Scientist: The target is a lipid/polyisoprenoid-binding YceI-like domain-containing protein from Flavobacteriaceae: MLFGKKLLLWISLGMLFLPSKTENKITILDKEAEINIHLASKDITGSIGGLTTKVFFDPDKLYNSYVHADLKTESVRTGSKIRDIKLMSKKFLYKKKFPTISFRSTKIMEMDHGYIVDGKLTIRDVTKKVSLDIMYSEGIIAGFASINLMDFGIEMADLRRENKLDVYIKVPVNRHAKEADATDLDN

The starting minibinder is: MLPFFERFFRMARAIRHLHDAGDLTDESFRSFLEEANRLFPGAPEEERQSLTNFFRALYRRLRQ

Co-folded model of the target and the binder:
């Protein structure tokens, strides 16, 4: 009897805690994103563009939140036109077959003053787990990730440690209740 | 460029590279925080505390 009453109260609170009221609290300004890359071993810096995101973010319900991001392979620039042409070839990014680089979040964890976003990064036909270190300040999301290009079958240098790529993300966001609907066309 | 984001990026790179190399320990993390404070001596206290709290929490996750 006593355990049954406590269990029923717990179930009732659980039902109230999981109402169907979930609202997206951010809009990512995809066209204003800056995504920069650095391959330190060869002192190559570059950028990636063509960002398209689908985001559902509720800070009160992170378990329902997600970030999906696509980038255009053709947009990769490294400051050398000859290198950029090589990077589009079958040996590297293989743009003709794989025109999109994609990220799909699997878990968003709240940190003190930021987030860790775990997810899966797909380059070419290879999908690998990656973590993004995320800070938000003054309407801008800043993100950091480090990946190894050899994990995706891309070899820019002979040694594994020389194929580490640092990824730096800055993207403006709006925090609007009215812009929470994913079908809002005025974004 | 905003000094906060530059500081965040440099700290995030440093801790992730330490971890990947197998060099992230209690001692190296303490040195990491000391180096960060030395490189950015004019940072507002709120900014400094925010970054410190973030990277302590990240360190705790990476060491488990």
């Amino acid at each position: 009897m006593l355990f049954g009453k406590k269990l029923l109260l717990w179930i009732s609170l659980g039902m109230l805690f999981l109402p169907s009221k979930t609202e997206n609290k951010i809009t990512i300004l995809d066209k204003e994103a800056e995504i920069n890359i650095h391959l330190a071993s060869k002192d190559i810096t570059g950028s990636i563009g063509g960002l398209t995101t689908k985001v559902f973010f509720d800070p009160d319900k992170l378990y329902n939140s997600y970030v999906h991001a696509d980038l255009k392979t053709e947009s990769v620039r490294t400051g050398s036109k000859i290198r950029d042409i090589k990077l589009m070839s079958k040996k590297f990014l293989y743009k003709k077959k794989f025109p999109t680089i994609s990220f799909r979040s699997t878990k968003i964890m709240e940190m003190d003053h930021g987030y860790i976003v775990d997810g899966k990064l797909t380059i070419r036909d290879v999908t690998k787990k990656v973590s993004l270190d995320i800070m938000y300040s003054e309407g801008i999301i800043a993100g950091f990730a480090s990946i190894n290009l050899m994990d995706f079958g891309i070899e820019m240098a002979d040694l594994r440690r020389e194929n580490k790529l640092d990824v730096y993300i800055k993207v403006p966001v709006n925090r609007h209740a009215k812009e929470a609907d994913a079908t809002d066309l005025d974004n | 460029m905003l000094p906060f984001f530059e500081r965040f990026f440099r700290m995030a790179r440093a801790i992730r590279h330490l971890h990947d190399a197998g060099d992230l320990t209690d001692e190296s993390f303490r040195s990491f925080l000391e180096e960060a404070n030395r490189l950015f001596p004019g940072a507002p206290e709120e900014e400094r505390q925010s970054l410190t709290n973030f990277f302590r929490a990240l360190y705790r996750r990476l060491r488990q």

Colleague: All structures and effects on binding here are computed, not measured.

Scientist: The first round is p.Phe5Asn + p.Phe8Val + p.Arg13Phe. Binder Phe5 touches target Ser137, Ile140 and Ala142, Phe8 covers target Asp133 to Met135, and Arg13 pairs with target Asp166. With only these differences, would binding stay the same?

Colleague: No, predicted binding drops sharply, with no reliable pose. Losing aromatic bulk and a salt bridge together may be too much.

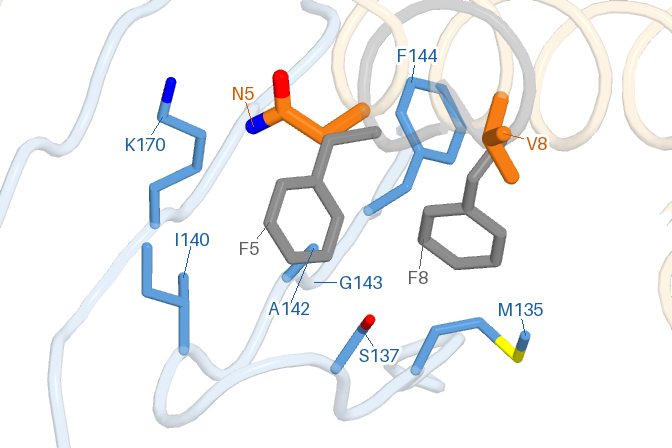
Overlay of p.Phe5Asn + p.Phe8Val on the parent's pose near target Met135 and Ala142, with old side chains gray, new ones orange and target residues blue. Here and below, any dashes link polar atoms that lie close in one sampled model; only those that persist from model to model count as bonds in the text.

Scientist: In p.Phe8Met + p.Asn53Gly + p.Ala57Ser, Phe8 changes again, Asn53 normally hydrogen-bonds to target Asp112, and Ala57 meets target Met111. Plainly, help or harm?

Colleague: Considerable predicted harm. Ser57 hydrogen-bonds to Asp112, but Gly53 hardly reaches it, and Met8 misses target Ile134. A flexible chain may replace the flat ring poorly.

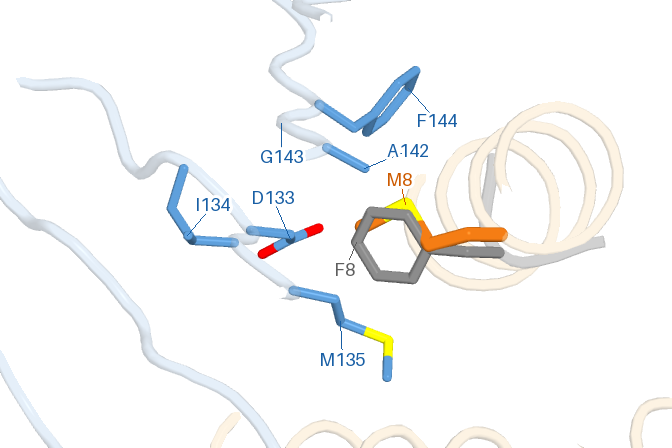
Close-up of p.Phe8Met beside target Ile134 and Met135.

Scientist: Is p.Leu2Lys + p.Phe9Tyr + p.Leu58Val likely to strengthen binding? Leu2 and Leu58 only graze the target, while Phe9 contacts its Ala142, Tyr168 and Lys170.

Colleague: No, it probably weakens it greatly. The pose shifts, Val58 meets target Phe144, and Tyr9 keeps only Tyr168. Its hydroxyl may fit badly there.

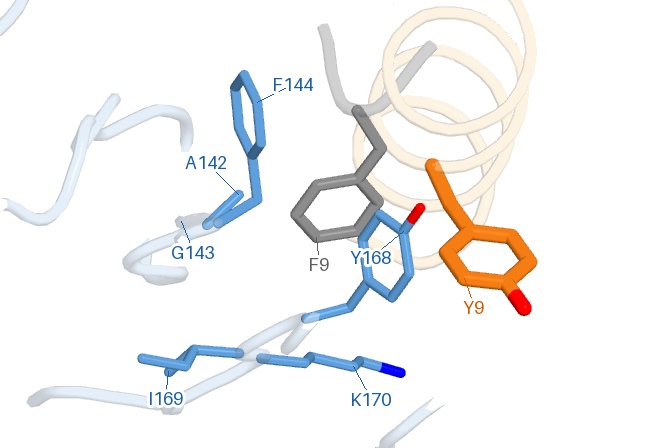
Close-up of p.Phe9Tyr near target Ala142 and Tyr168.

Scientist: Would binding stay the same with p.Leu2Gln + p.Phe5Tyr + p.Phe8Leu? Leu2 brushes target Glu138, and both rings border target Ala142.

Colleague: No, predicted binding falls steeply. No dependable pose emerges, so contacts cannot explain why.

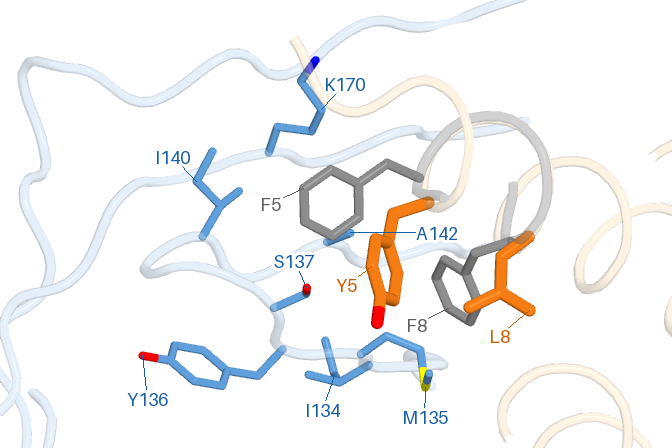
Overlay of p.Phe5Tyr + p.Phe8Leu on the parent's pose near target Met135 and Ile140.

Scientist: Does p.Phe5Glu + p.Ser50Ala + p.Ala57Ser help or harm? Phe5 lies against target Ile140, Ser50 hydrogen-bonds to target His113, and Ala57 touches target Met111.

Colleague: It is predicted to help, and becomes the parent. Glu5 forms a salt bridge with target Lys170, Ala50 still touches His113, and Ser57 and the Phe54 backbone hydrogen-bond to the backbone of target Asp112. These polar links plausibly outweigh the lost contacts, though no mutation earns the credit alone.

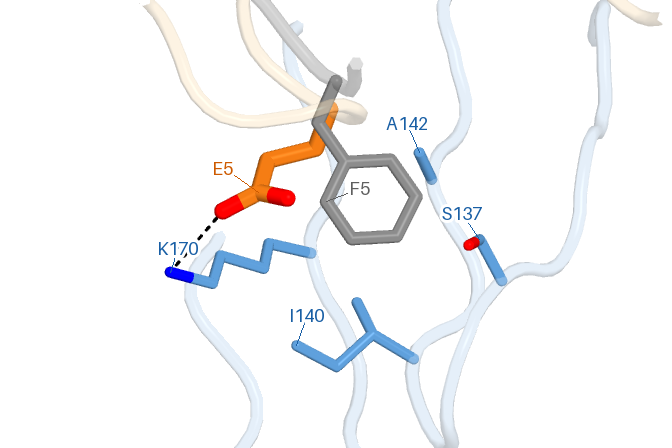
Close-up of p.Phe5Glu with target Ile140 and Lys170.

Scientist: Is p.Phe8Trp + p.Arg16Tyr + p.Leu58Thr likely to strengthen binding? Phe8 lies across the target's strands, Arg16 pairs with target Asp133, and Leu58 contacts target Met111.

Colleague: No, it probably weakens it greatly. Trp8 also reaches target Phe144, but Tyr16 trades the salt bridge for a hydrogen bond and Thr58 scarcely meets Met111. Binder Arg61 pairs with Asp133 instead, apparently without compensating.

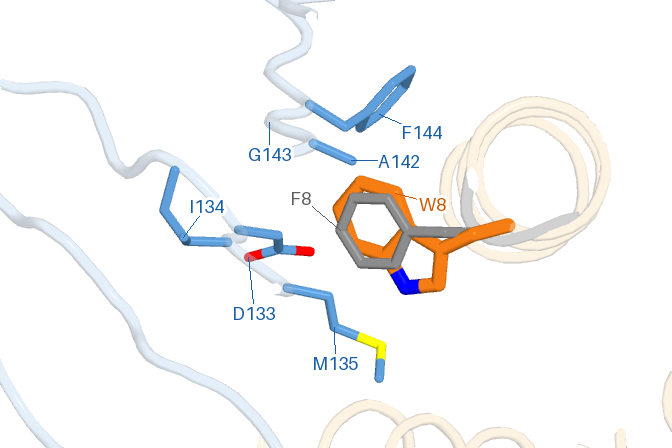
Close-up of p.Phe8Trp beside target Met135 and Phe144.

Scientist: Take p.Arg13Val + p.His17Phe + p.Phe54Glu. Arg13 and His17 engage target Asp166, while Phe54 sits among target Met111, Gly114, Asp133 and Met135. Would binding be unchanged?

Colleague: No, the prediction is much weaker, without a trustworthy pose. Asp166 loses its polar partners, and Glu54 would presumably put negative charge among methionines and near an aspartate.

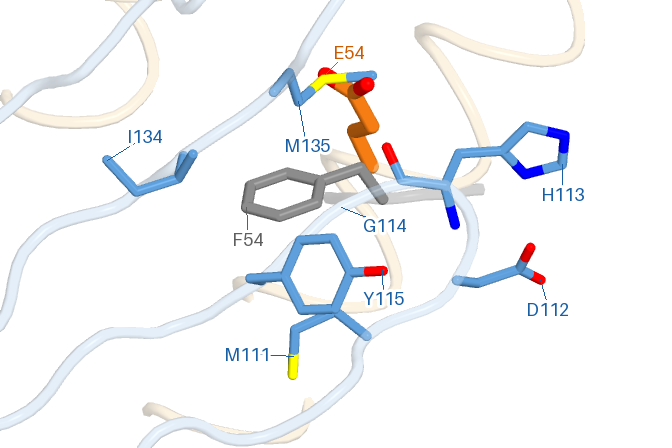
Overlay of p.Phe54Glu on the parent's pose near target Met111 and Met135.

Scientist: Help or harm from p.Phe4Leu + p.Glu5Asp + p.Phe8Tyr? Phe4 touches target Met135 and Ser137, Glu5 pairs with target Lys170, and Phe8 reaches target Ile134.

Colleague: Substantial predicted harm. Asp5 keeps the salt bridge, but Leu4 loses Ser137, and Tyr8 leaves Ile134 while hydrogen-bonding to target Asp133's backbone. The bonds to target Asp112's backbone vanish too, suggesting the binder sits differently.

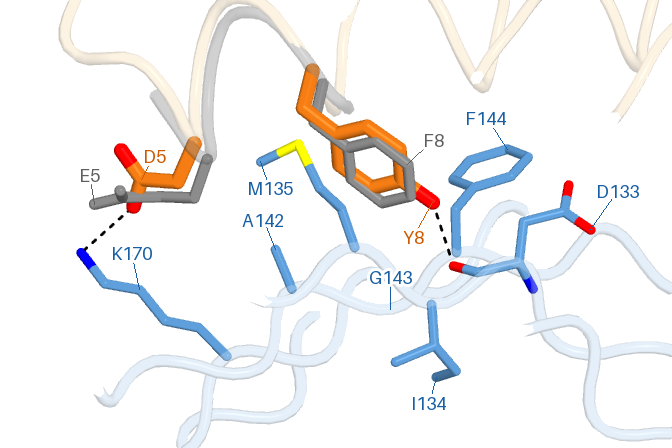
Close-up of p.Phe8Tyr + p.Glu5Asp with target Asp133 and Lys170.

Scientist: Is p.Arg13Glu + p.His17Gln + p.Leu58Tyr likely to strengthen binding? The first two positions engage target Asp166, the third target Met111.

Colleague: No, it probably weakens it. Tyr58 reaches target Asp133 and Phe144, but Glu13 and Gln17 abandon Asp166, and Arg16 loses its salt bridge. Repulsion between Glu13 and Asp166 may contribute.

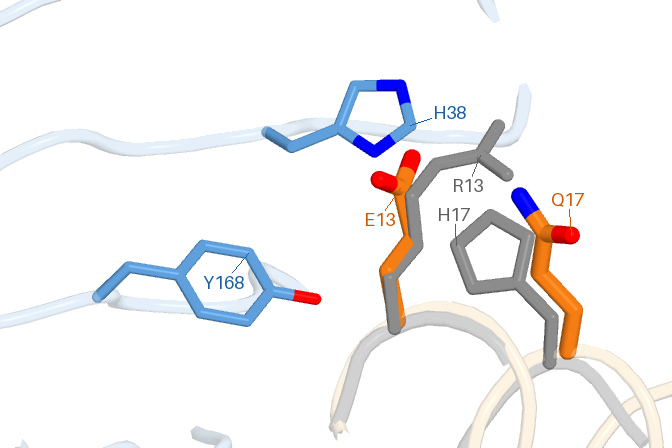
Close-up of p.Arg13Glu + p.His17Gln near target His38 and Tyr168, with the parent laid onto the new pose.

Scientist: In p.Phe40Met + p.Arg48Gln + p.Arg61His, only Arg61 starts with a consistent contact, to target Met109. Would binding stay the same?

Colleague: No, predicted binding increases, making this the parent. His61 touches target Met109, Met111 and Ile116, and binder Phe8 gains target Phe144. A compact ring may suit that hydrophobic patch, though Met40 and Gln48, still off the interface, could act indirectly.

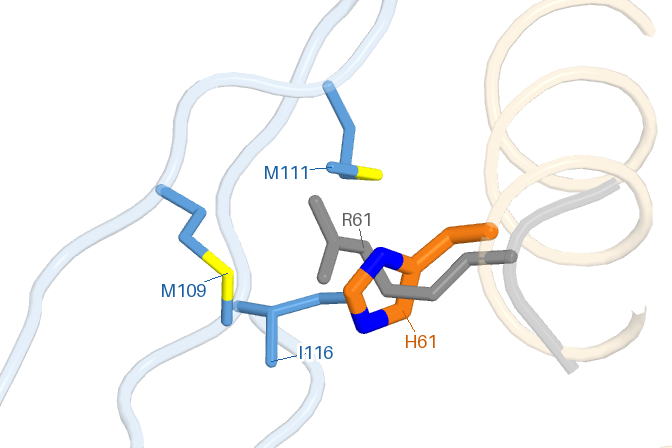
Close-up of p.Arg61His with target Met109, Met111 and Ile116.

Scientist: Does p.Pro3Leu + p.Asn53Gly + p.Phe54Tyr help or harm? Pro3 has no lasting contact, Asn53 touches target Asp112 and His113, and Phe54 sits by target Met111 and Met135.

Colleague: Neither, really, in the prediction, so the parent stays. Tyr54 keeps the ring's contacts and adds hydrogen bonds to target Asp133 and the Tyr115 backbone, while Gly53 nearly loses touch. Gains and losses may cancel.

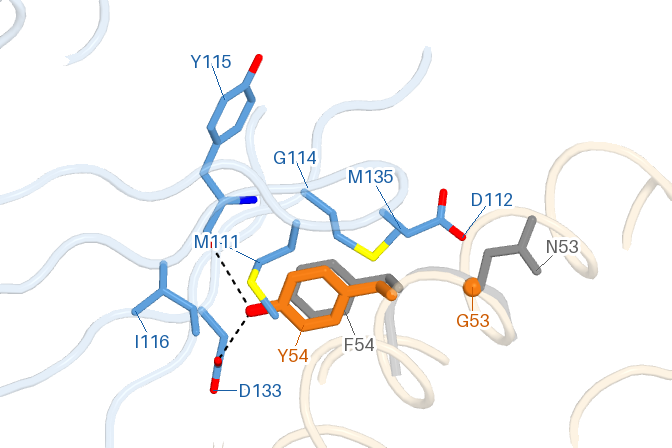
Close-up of p.Phe54Tyr + p.Asn53Gly with target Asp112, Tyr115 and Asp133.

Scientist: Is p.Phe8Leu + p.Arg16Glu + p.Asp20Asn likely to strengthen binding? Phe8 now spans target Met135 to Phe144, Arg16 pairs with target Asp133, and Asp20 with target Lys164.

Colleague: No, it probably weakens it drastically, and the pose is uncertain. Both charge pairings are removed, and Glu16 would presumably repel Asp133.

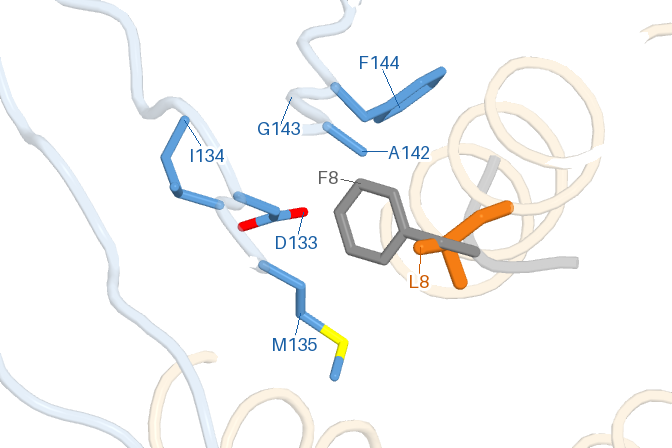
Overlay of p.Phe8Leu on the parent's pose near target Met135 and Phe144.

Scientist: Would binding hold steady with p.Phe4Val + p.Arg13Tyr + p.Leu51Ser? Phe4 and Leu51 touch target Met135, and Arg13 meets target Phe144 and Asp166.

Colleague: No, predicted binding decreases. Tyr13 keeps those neighbors without the salt bridge. Val4 and Ser51 only skim Met135, and Phe54 loses it, probably leaving that methionine poorly covered.

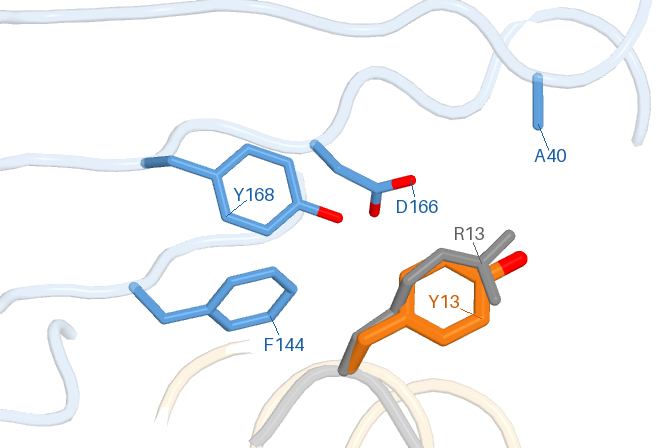
Close-up of p.Arg13Tyr beside target Phe144 and Asp166.

Scientist: Help or harm from p.Phe8Val + p.His17Ala + p.His61Phe? Phe8 spans the target's strands, His17 contacts target Lys164 and Asp166, and His61 the patch around target Met111.

Colleague: Harm, as modelled. Phe61 preserves the histidine's contacts, but Val8 retains only target Met135 and Ala142, and Ala17 loses its hydrogen bond. The shortened side chains are the likelier cause.

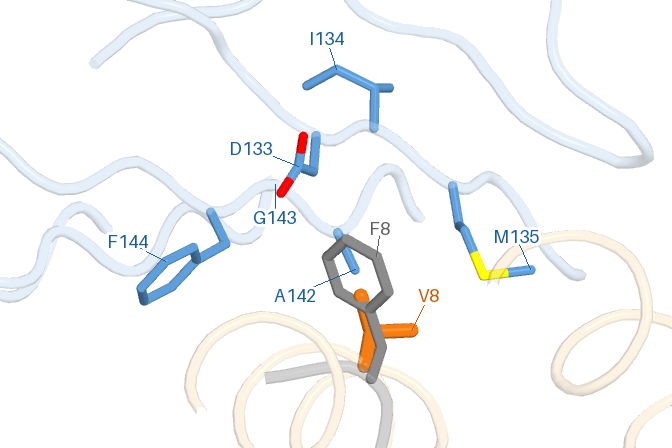
Close-up of p.Phe8Val near target Met135 and Ala142.

Scientist: Is p.Phe9Leu + p.Arg16Tyr + p.Leu58Val likely to strengthen binding? Phe9 touches target Ala142, Tyr168 and Ile169, Arg16 pairs with target Asp133, and Leu58 meets target Ile116.

Colleague: No, it probably weakens it greatly. Leu9 loses Ala142 and Ile169, Val58 leaves Ile116, and Tyr16 hydrogen-bonds to Asp133 without a charge. Even unchanged Arg13 lets go of target Asp166, suggesting the first helix loosens.

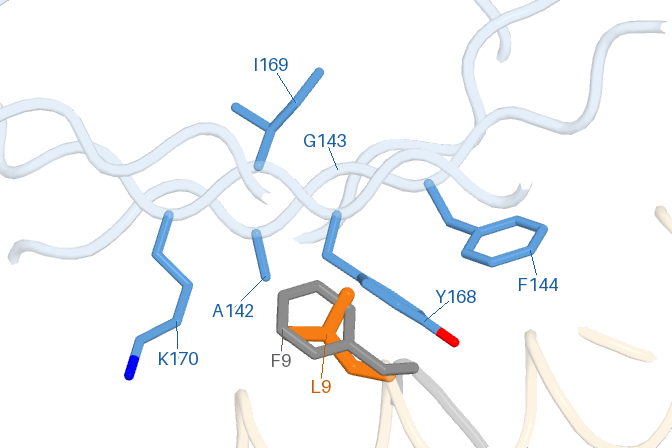
Close-up of p.Phe9Leu near target Tyr168 and Lys170.

Scientist: Would p.Phe4Ile + p.Glu5Gln + p.Phe8Leu leave binding unchanged? Both rings contact target Met135, and Glu5 pairs with target Lys170.

Colleague: No, predicted binding decreases. Gln5 moves to target Ala142, while binder Glu6 takes over Lys170. Ile4 loses Met135 and Leu8 covers less surface, so reduced packing may matter more than charge here.

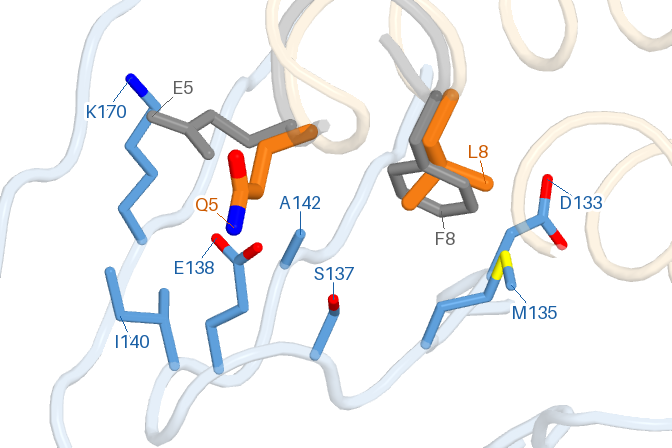
Close-up of p.Phe8Leu + p.Glu5Gln with target Met135, Ala142 and Lys170.

Scientist: Does p.Phe8Tyr + p.Arg13Asn + p.Ala50Asn help or harm? Phe8 and Arg13 both touch target Phe144, Arg13 pairs with target Asp166, and Ala50 meets target His113.

Colleague: Heavy predicted harm. Hydrogen bonds form from Tyr8 to target Asp133's backbone, Asn13 to target Asp166 and Tyr168, and Asn50 to His113. They apparently cannot replace the salt bridge and the ring's lost contacts with target Ile134 and Phe144.

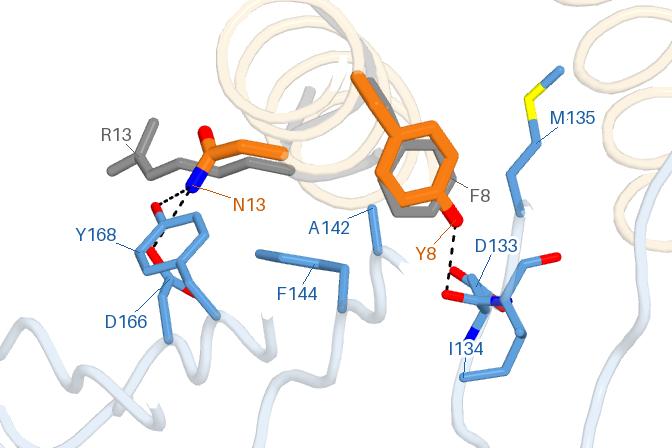
Close-up of p.Phe8Tyr + p.Arg13Asn with target Asp133, Phe144 and Asp166.

Scientist: Which design comes out best?

Colleague: The one carrying p.Phe5Glu + p.Phe40Met + p.Arg48Gln + p.Ser50Ala + p.Ala57Ser + p.Arg61His. It is predicted to bind better than the start, with a confidently modelled interface: MLPFEERFFRMARAIRHLHDAGDLTDESFRSFLEEANRLMPGAPEEEQQALTNFFRSLYRHLRQ

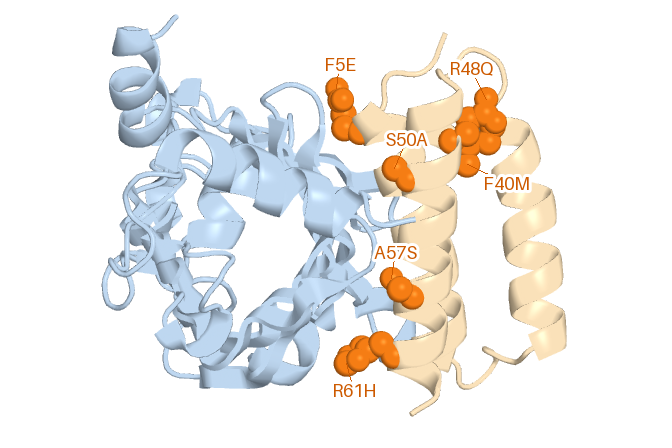
The final complex, with the target pale blue, the binder pale orange and side chains differing from the start as orange spheres.

Scientist: What does this target want from a binder?

Colleague: The predictions favor hydrophobic cover for its strands, bordered by matching charges. On the binder's first helix, that means Phe4, Phe8 and Phe9 over target Met135, Ala142, Phe144 and Tyr168. Binder Glu5, Arg13, Arg16 and Asp20 pair with target Lys170, Asp166, Asp133 and Lys164 respectively, and His17 hydrogen-bonds to Asp166.

On the third helix, they favor an aromatic ring at 54, Leu51 and Leu58 against target Met135 and Ile116, Ser57 bonding to target Asp112's backbone, and His61 by target Met109 and Met111.

They disfavor shrinking the hydrophobic side chains, placing acids near the target's aspartates, and trading the arginines' salt bridges for hydrogen bonds. Every round replacing Phe8 or Arg13 fares worse, although mutations always come in groups, so each position's role remains an inference.